# Reshaping a nanobody against a DUF4144 family protein

The starting design is a nanobody that sits on a DUF4144 family protein from Photobacterium sanguinicancri, touching it with all three binding loops (CDRs) and a little of its framework. Every structure and effect described here is predicted, and none rests on a binding measurement.

Target sequence: MVSWPAILKLEGDSELTYFASQAQWNDSDDVHQAIYSDEDMLIDVTGKIFKLLEQPTQASLSMPEPVPSSSTIQLRSDNTSLYLDQICDLIKLHQSCIGDCCIAKISFPSIKHAIQSLAPAK

Starting binder: EVQLQASGGGLVQPGGSLRLSCAASGITSPFNSRSWYRQAPGKQREVVATILLSGSLVYQDSVEGRFTISRDMAKNTVYLQMNSLKPEDTAVYFCNAVKIDVSLRVYWGQGTQVTVSS

Modelled complex:
């Protein structure tokens, strides 16, 4: 079970996407319509890594017309976790990607603080 | 292609010692972390010890003081020195590495069996 907030990390993309809650995750249509690779991951507030798995719905197997949101993305943990230093490394890459140059030091007292730093302003 | 090769497992009596090795190939730049995990029959895989790029060490509470993780950067190899072994340490031990660049990559080695029994 995911401990929110969490961040989505896509293969080949240094930009991280912040999600505050299960409700926000469930309501994000773009997330549930995307195709994921084995190196796409959700990382929660405890540092736990979740794989993103596509599960076809019963409706998608029997419908002749395309059904929007025909599959549900499931999150499965393999008990692999990241530590604070590694979360900071990810945030450093994210900040470089969005044009925040001259990051002299990325340092947070906890994984929770690090992930929360990615929350939208206000 | 990155490969991790774990070795050094075996059968030992309680109180004995083993040294596991995990050699990495296919990459010359340092990993962000190197770890040992273990999985006992019917249990979930769990982290045992980690060495971070900074040199920081993290241990599972049940092995702290008995196990020591170390690395040889020139050989791209990490070690797990296991002392004062107990029957509950019996498991398949896996090495793990994390590399963070544009992508986050997690690598696993094949397991090596450690059996502690009298």

Residues are numbered sequentially along each chain, without an antibody numbering scheme. The binder's CDR1 hydrogen-bonds to Gln86 and Asp89 on a target helix, while CDR2 gathers around target Tyr83. CDR3 covers a hydrophobic patch formed by target Met41, Leu82 and Leu90, and reaches the target loops carrying Gly12 and Glu39.

Each step swaps binder residues in the parent sequence, meaning the best design so far.

## Step 1: valine 102 to histidine

What does an imidazole ring do at this CDR3 position?

Result: The modelled interaction gets weaker, and the parent sequence stays. Val102 rests against target Gly12 and hydrogen-bonds through its backbone to target Lys9. The histidine variant cannot be placed reliably, perhaps because the ring is too bulky so near the target's backbone.

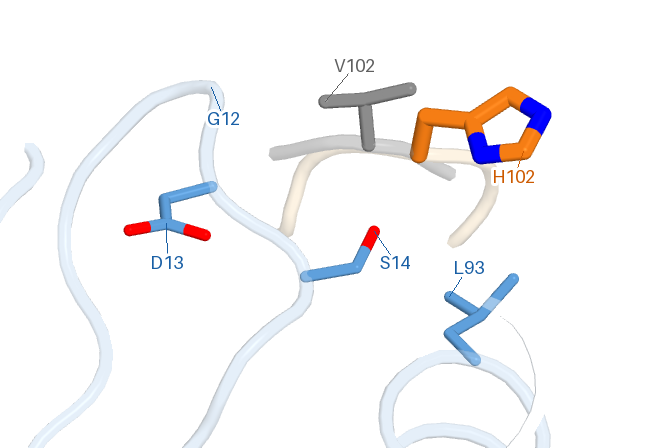
Valine 102 to histidine, with the old side chain gray, the new one orange, and target Gly12, Asp13, Ser14 and Leu93 blue. The close-ups each come from a single predicted structure, whose polar contacts are dashed; some don't hold up in repeat predictions, and the text doesn't count them.

## Step 2: asparagine 32 to serine, valine 102 to threonine

How do small hydroxyl side chains fare in CDR1 and CDR3?

Result: The predicted effect is positive, and both swaps enter the parent sequence. Asn32 hydrogen-bonds to target Asp89, whereas Ser32 bonds to target Gln86. Thr102, similar in shape to valine, keeps the backbone bond to target Lys9 and pairs backbone to backbone with target Asp13 in place of packing against Gly12.

Elsewhere, binder Asn96 and Val106 pick up target Thr80, and Leu104 reaches target Ile43. Binder Gln44 and Leu52 let go of target Asn79 and Asp85, respectively. Neither swap can claim the gain alone.

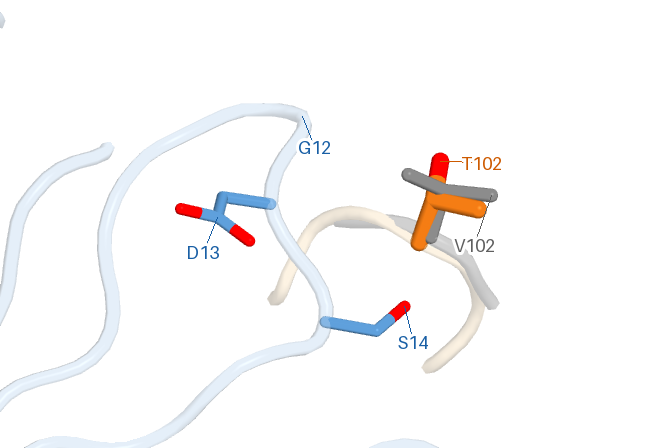
Valine 102 to threonine beside target Gly12, Asp13 and Ser14.

## Step 3: threonine 50 to alanine

What happens when this CDR2 side chain shrinks to a methyl group?

Result: The variant is far inferior by the score and is dropped. Thr50 both hydrogen-bonds to target Tyr83 and lies against it. With alanine, no dependable binding pose emerges, suggesting that the hydroxyl, the packing or both help anchor CDR2.

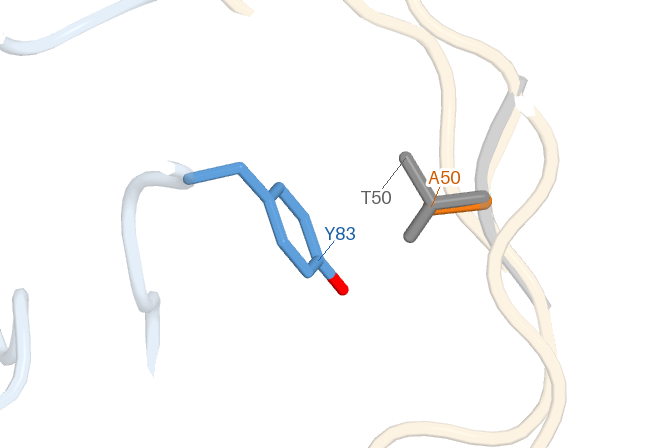
Threonine 50 to alanine, overlaid on the parent's pose, beside target Tyr83.

## Step 4: asparagine 96 to glutamate, valine 98 to proline, arginine 105 to tyrosine

How does CDR3 respond to a proline and a shift in charge?

Result: The modelled interaction gets much weaker, so the parent sequence stands. There, the three residues meet target Thr80, Leu82 and Glu39, respectively, but the variant's placement is uncertain. Proline may distort the backbone, though its effect is not isolated.

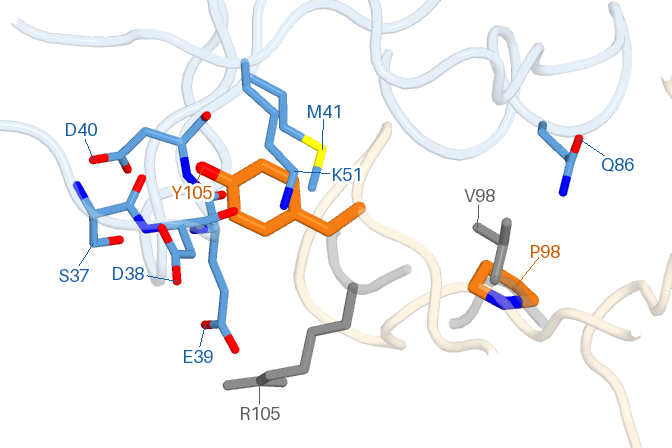
Valine 98 to proline and arginine 105 to tyrosine, overlaid on the parent's pose, with target residues including Glu39, Met41 and Gln86.

## Step 5: serine 33 to isoleucine, threonine 50 to glutamate

What comes of exchanging two small polar residues for larger ones?

Result: The predicted effect is strongly negative, and neither swap is kept. Ser33 and Thr50 hydrogen-bond to target Gln86 and Tyr83, while the variant finds no convincing position. Isoleucine's side chain cannot hydrogen-bond, and glutamate is longer than threonine and charged, so either could be responsible.

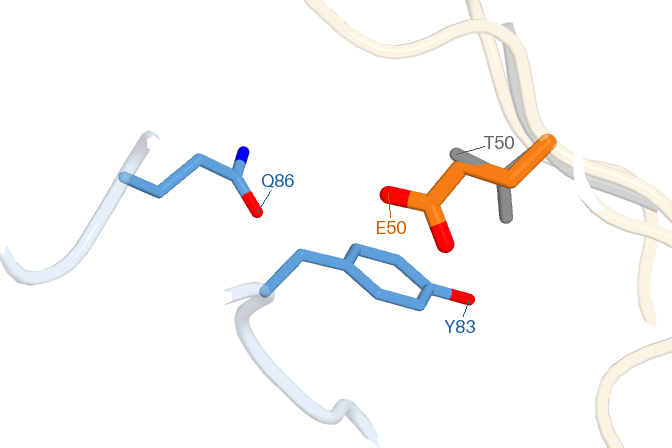
Threonine 50 to glutamate, overlaid on the parent's pose, near target Tyr83 and Gln86.

## Step 6: valine 98 to lysine, aspartate 101 to tryptophan

What do a positive charge and a large ring bring to CDR3?

Result: By the score this pair is far inferior, and it is discarded. Val98 sits against target Leu82, while Asp101 only grazes target Leu93. The new contacts are unresolved, but a charge beside leucine is one plausible cost.

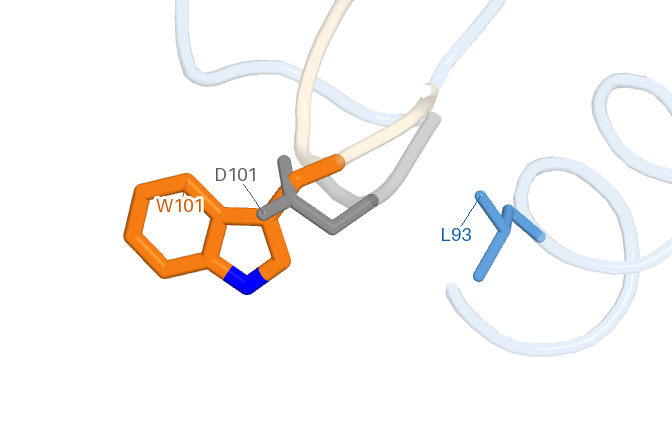
Aspartate 101 to tryptophan, overlaid on the parent's pose, near target Leu93.

## Step 7: leucine 52 to glycine

What follows from removing this CDR2 side chain?

Result: The modelled interaction becomes far weaker, so leucine stays. In the parent sequence it leans on target Gln86, and without it the binder has no trustworthy pose. Glycine probably gives up that packing and may also loosen the loop.

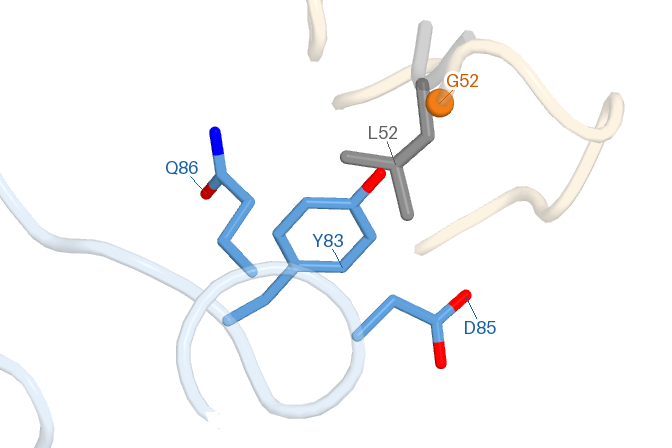
Leucine 52 to glycine beside target Tyr83, Asp85 and Gln86.

## Step 8: serine 33 to valine, aspartate 101 to tyrosine, serine 103 to aspartate

How does moving a negative charge along CDR3 combine with a nonpolar swap in CDR1?

Result: A large negative effect is predicted, leaving the parent sequence unchanged. Ser33 hydrogen-bonds to target Gln86, Ser103 bonds to the backbone of target Gly12, and Asp101 brushes target Leu93. The variant's pose is unclear. Lost hydroxyls could matter, as could repulsion between Asp103 and target Glu11 and Glu39.

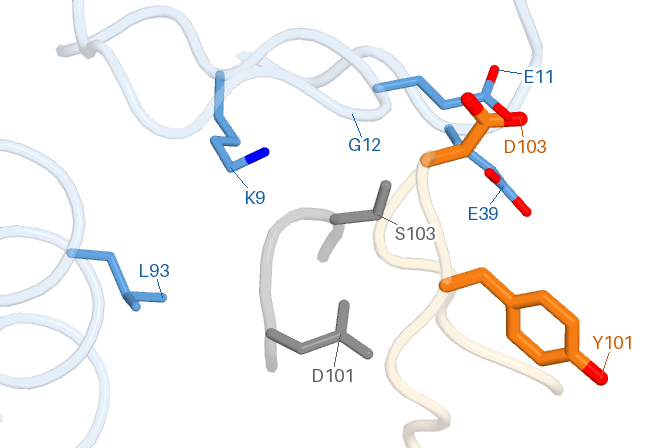
Aspartate 101 to tyrosine and serine 103 to aspartate, overlaid on the parent's pose, near target Lys9, Glu11, Gly12, Glu39 and Leu93.

## Step 9: serine 33 to aspartate, asparagine 96 to glutamine, arginine 105 to tyrosine

What if three polar residues are exchanged for different polar ones?

Result: The design is far inferior by the score and is set aside. The original residues bond to target Gln86, Thr80 and Glu39, respectively. Their replacements differ in reach or charge, but without a reliable pose the contacts cannot identify the cause.

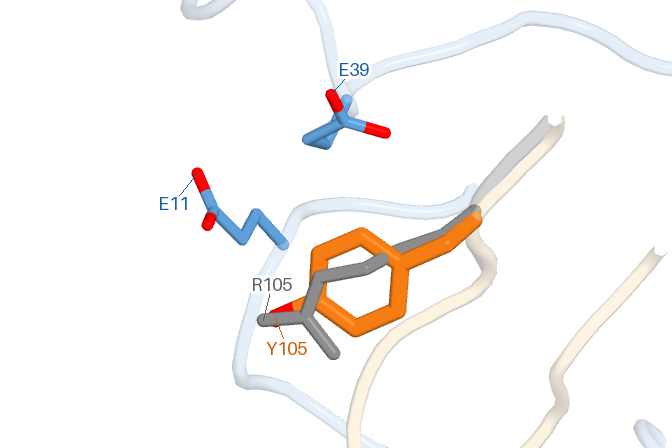
Arginine 105 to tyrosine near target Glu11 and Glu39.

## Step 10: serine 54 to glycine, leucine 104 to methionine

How do more flexible residues fare in CDR2 and CDR3?

Result: The modelled interaction weakens sharply, and both swaps are dropped. Ser54 hardly reaches target Asp85, whereas Leu104 nestles among target Met41, Ile43 and Leu82. The variant cannot be positioned with confidence. The patch may prefer branched leucine, although glycine could also unsettle CDR2.

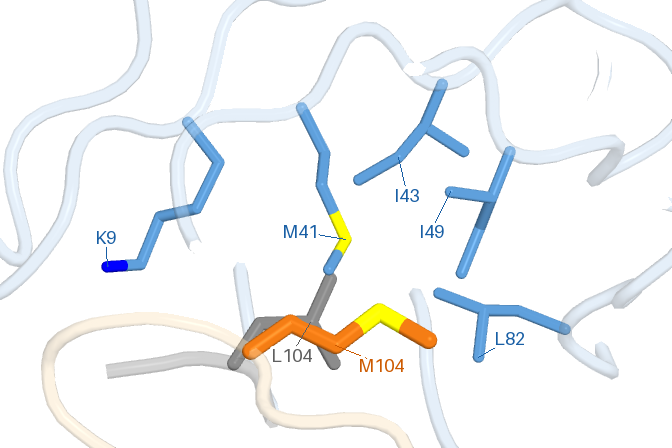
Leucine 104 to methionine, overlaid on the parent's pose, among target Lys9, Met41, Ile43, Ile49 and Leu82.

## Step 11: serine 33 to glycine, leucine 52 to valine, leucine 104 to phenylalanine

What happens when two side chains shrink and another grows?

Result: The predicted effect is heavily negative, so nothing carries forward. Ser33 and Leu52 both contact target Gln86, and Leu104 occupies the hydrophobic patch. No clear pose emerges for the variant. Lost reach toward the helix and crowding by phenylalanine are both possible causes.

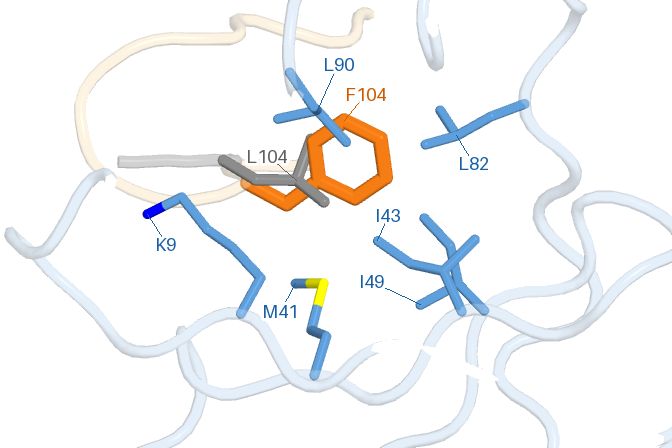
Leucine 104 to phenylalanine, overlaid on the parent's pose, with target residues including Met41, Ile43, Leu82 and Leu90.

## Step 12: arginine 105 to asparagine, valine 106 to histidine

How does the end of CDR3 take an amide and an imidazole?

Result: This variant ranks as far inferior by the score, and the parent sequence remains. Arg105 forms a salt bridge with target Glu39, and Val106 touches target Met41 and Thr80. The new arrangement is uncertain, though a larger, more polar histidine may fit valine's place poorly.

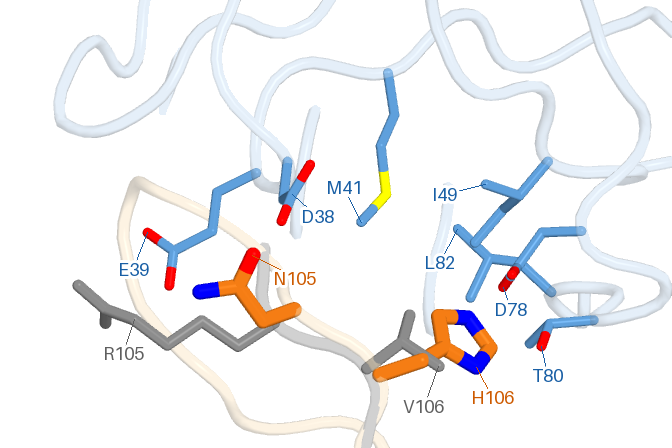
Arginine 105 to asparagine and valine 106 to histidine, overlaid on the parent's pose, with target residues including Glu39, Met41 and Thr80.

## Step 13: valine 58 to histidine

What does an imidazole ring do in CDR2?

Result: The modelled interaction gets stronger, and His58 joins the parent sequence. Like valine, it lies against target Tyr83, and binder Leu52 regains contact with target Asp85. This swap acts alone, so it earns the credit. A flat ring may match tyrosine's surface better than valine does.

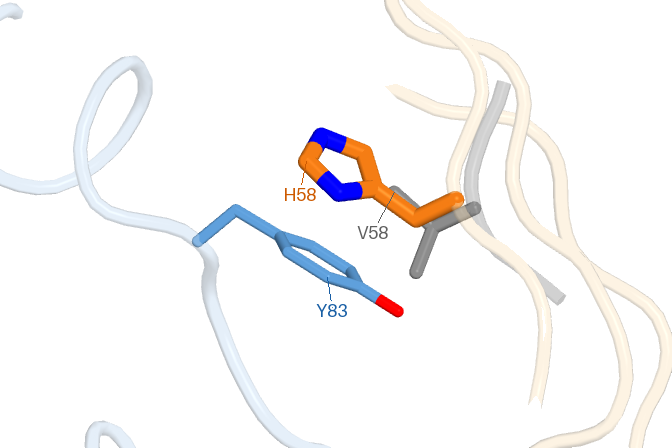
Valine 58 to histidine beside target Tyr83.

## Step 14: isoleucine 100 to threonine, serine 103 to arginine

What comes of making CDR3 more polar and more positive?

Result: The predicted effect is strongly negative, and the pair is rejected. Thr100 keeps isoleucine's contact with target Gln86 but loses target Leu90. Arg103 trades serine's bond to the target Gly12 backbone for salt bridges with target Glu11 and Glu39.

Binder Leu104 gains target Lys9, but binder Arg45, Val98 and Thr102 lose contacts with target Asn79, Leu82 and Asp13, respectively. The new charge pairs apparently cannot repay the lost packing and backbone bonds.

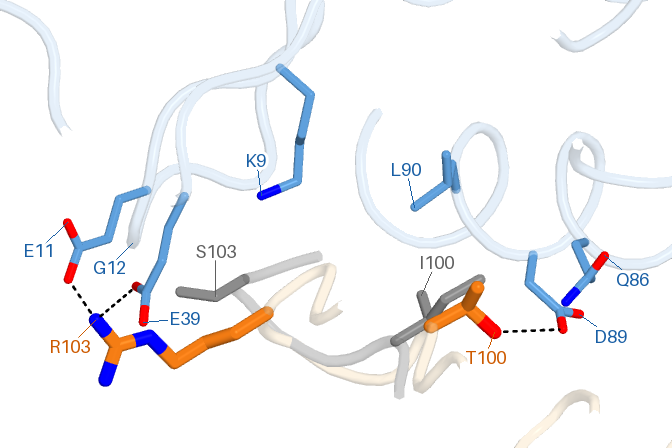
Isoleucine 100 to threonine and serine 103 to arginine, with target residues including Glu11, Gly12, Glu39, Gln86 and Leu90.

## Step 15: arginine 105 to serine

What happens when a long, charged side chain becomes short and neutral?

Result: The modelled interaction is about the same, and the parent sequence keeps arginine. Its salt bridge and packing with target Glu39 give way to a hydrogen bond from Ser105, and binder Ser103 also bonds to that glutamate. The salt bridge therefore seems replaceable when other polar contacts take over.

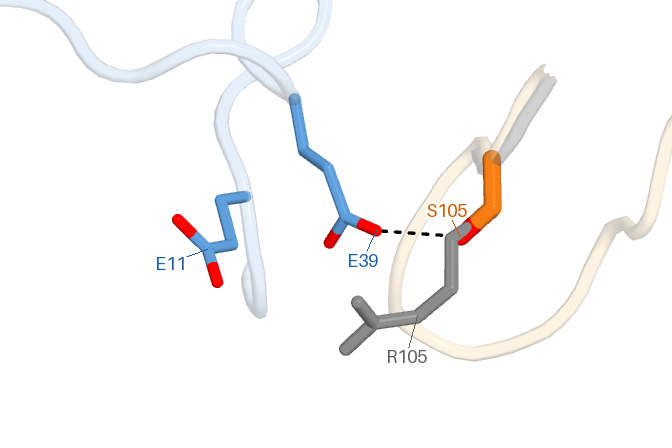
Arginine 105 to serine near target Glu11 and Glu39.

## Step 16: proline 30 to aspartate, valine 98 to isoleucine, serine 103 to threonine

How do two slightly larger CDR3 residues fare alongside an acidic swap in CDR1?

Result: The design is superior by the score, and all three swaps are kept. Position 30 makes no lasting target contact before or after, and Ile98 retains valine's contact with target Leu82. Thr103 preserves the bond to the target Gly12 backbone while adding packing against target Glu11 and Glu39.

Binder Leu104 exchanges target Ile43 for Leu90, Arg45 loses packing with target Asn79, and Asn96 loses its bond to target Thr80. Threonine's extra methyl may help, but no swap is tested separately.

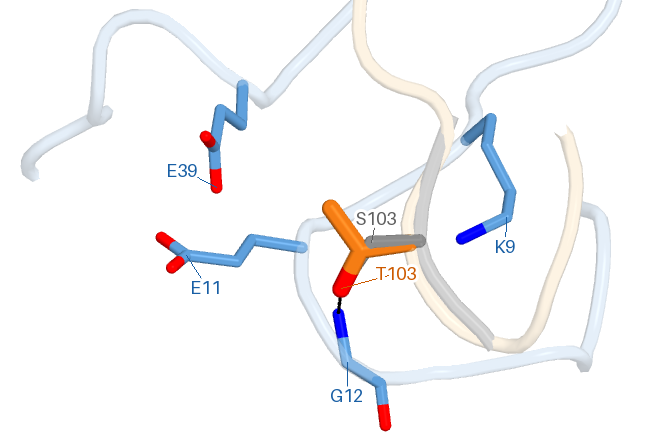
Serine 103 to threonine beside target Lys9, Glu11, Gly12 and Glu39.

## The final design

Step 16 gives the best design overall, far superior to the start by the score and with a confidently predicted interface. It carries Asp30, Ser32, His58, Ile98, Thr102 and Thr103.

Final binder: EVQLQASGGGLVQPGGSLRLSCAASGITSDFSSRSWYRQAPGKQREVVATILLSGSLHYQDSVEGRFTISRDMAKNTVYLQMNSLKPEDTAVYFCNAIKIDTTLRVYWGQGTQVTVSS

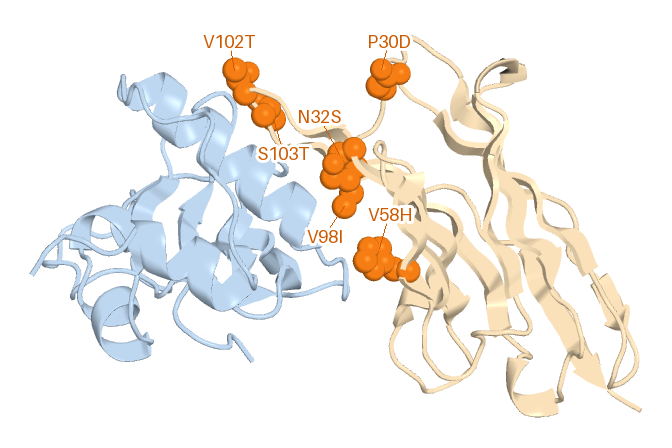
The whole final complex, with the target pale blue, the binder pale orange, and side chains that differ from the start as orange spheres.

## What this target wants from a binder

Around target Tyr83 and the adjoining helix, the predictions favor a small hydroxyl-bearing residue at binder position 50, leucine at 52 and histidine at 58. Single swaps support each choice. Serines at binder positions 32 and 33 supply hydrogen bonds to target Gln86, though they are tested only in combinations.

Over target Met41, Leu82 and Leu90, the favored designs place branched aliphatic residues at binder positions 98, 100, 104 and 106, again on evidence from combined swaps. Beside the target's Gly12 loop, compact residues such as threonine at binder positions 102 and 103 allow bonds to the backbone. Binder position 105 can meet target Glu39 with either arginine or serine.

The predictions argue against stripping the side chains from binder Thr50 or Leu52, and against histidine at 102. More tentatively, they disfavor charge, proline or rings in CDR3's hydrophobic positions, and salt bridges gained at the expense of close packing.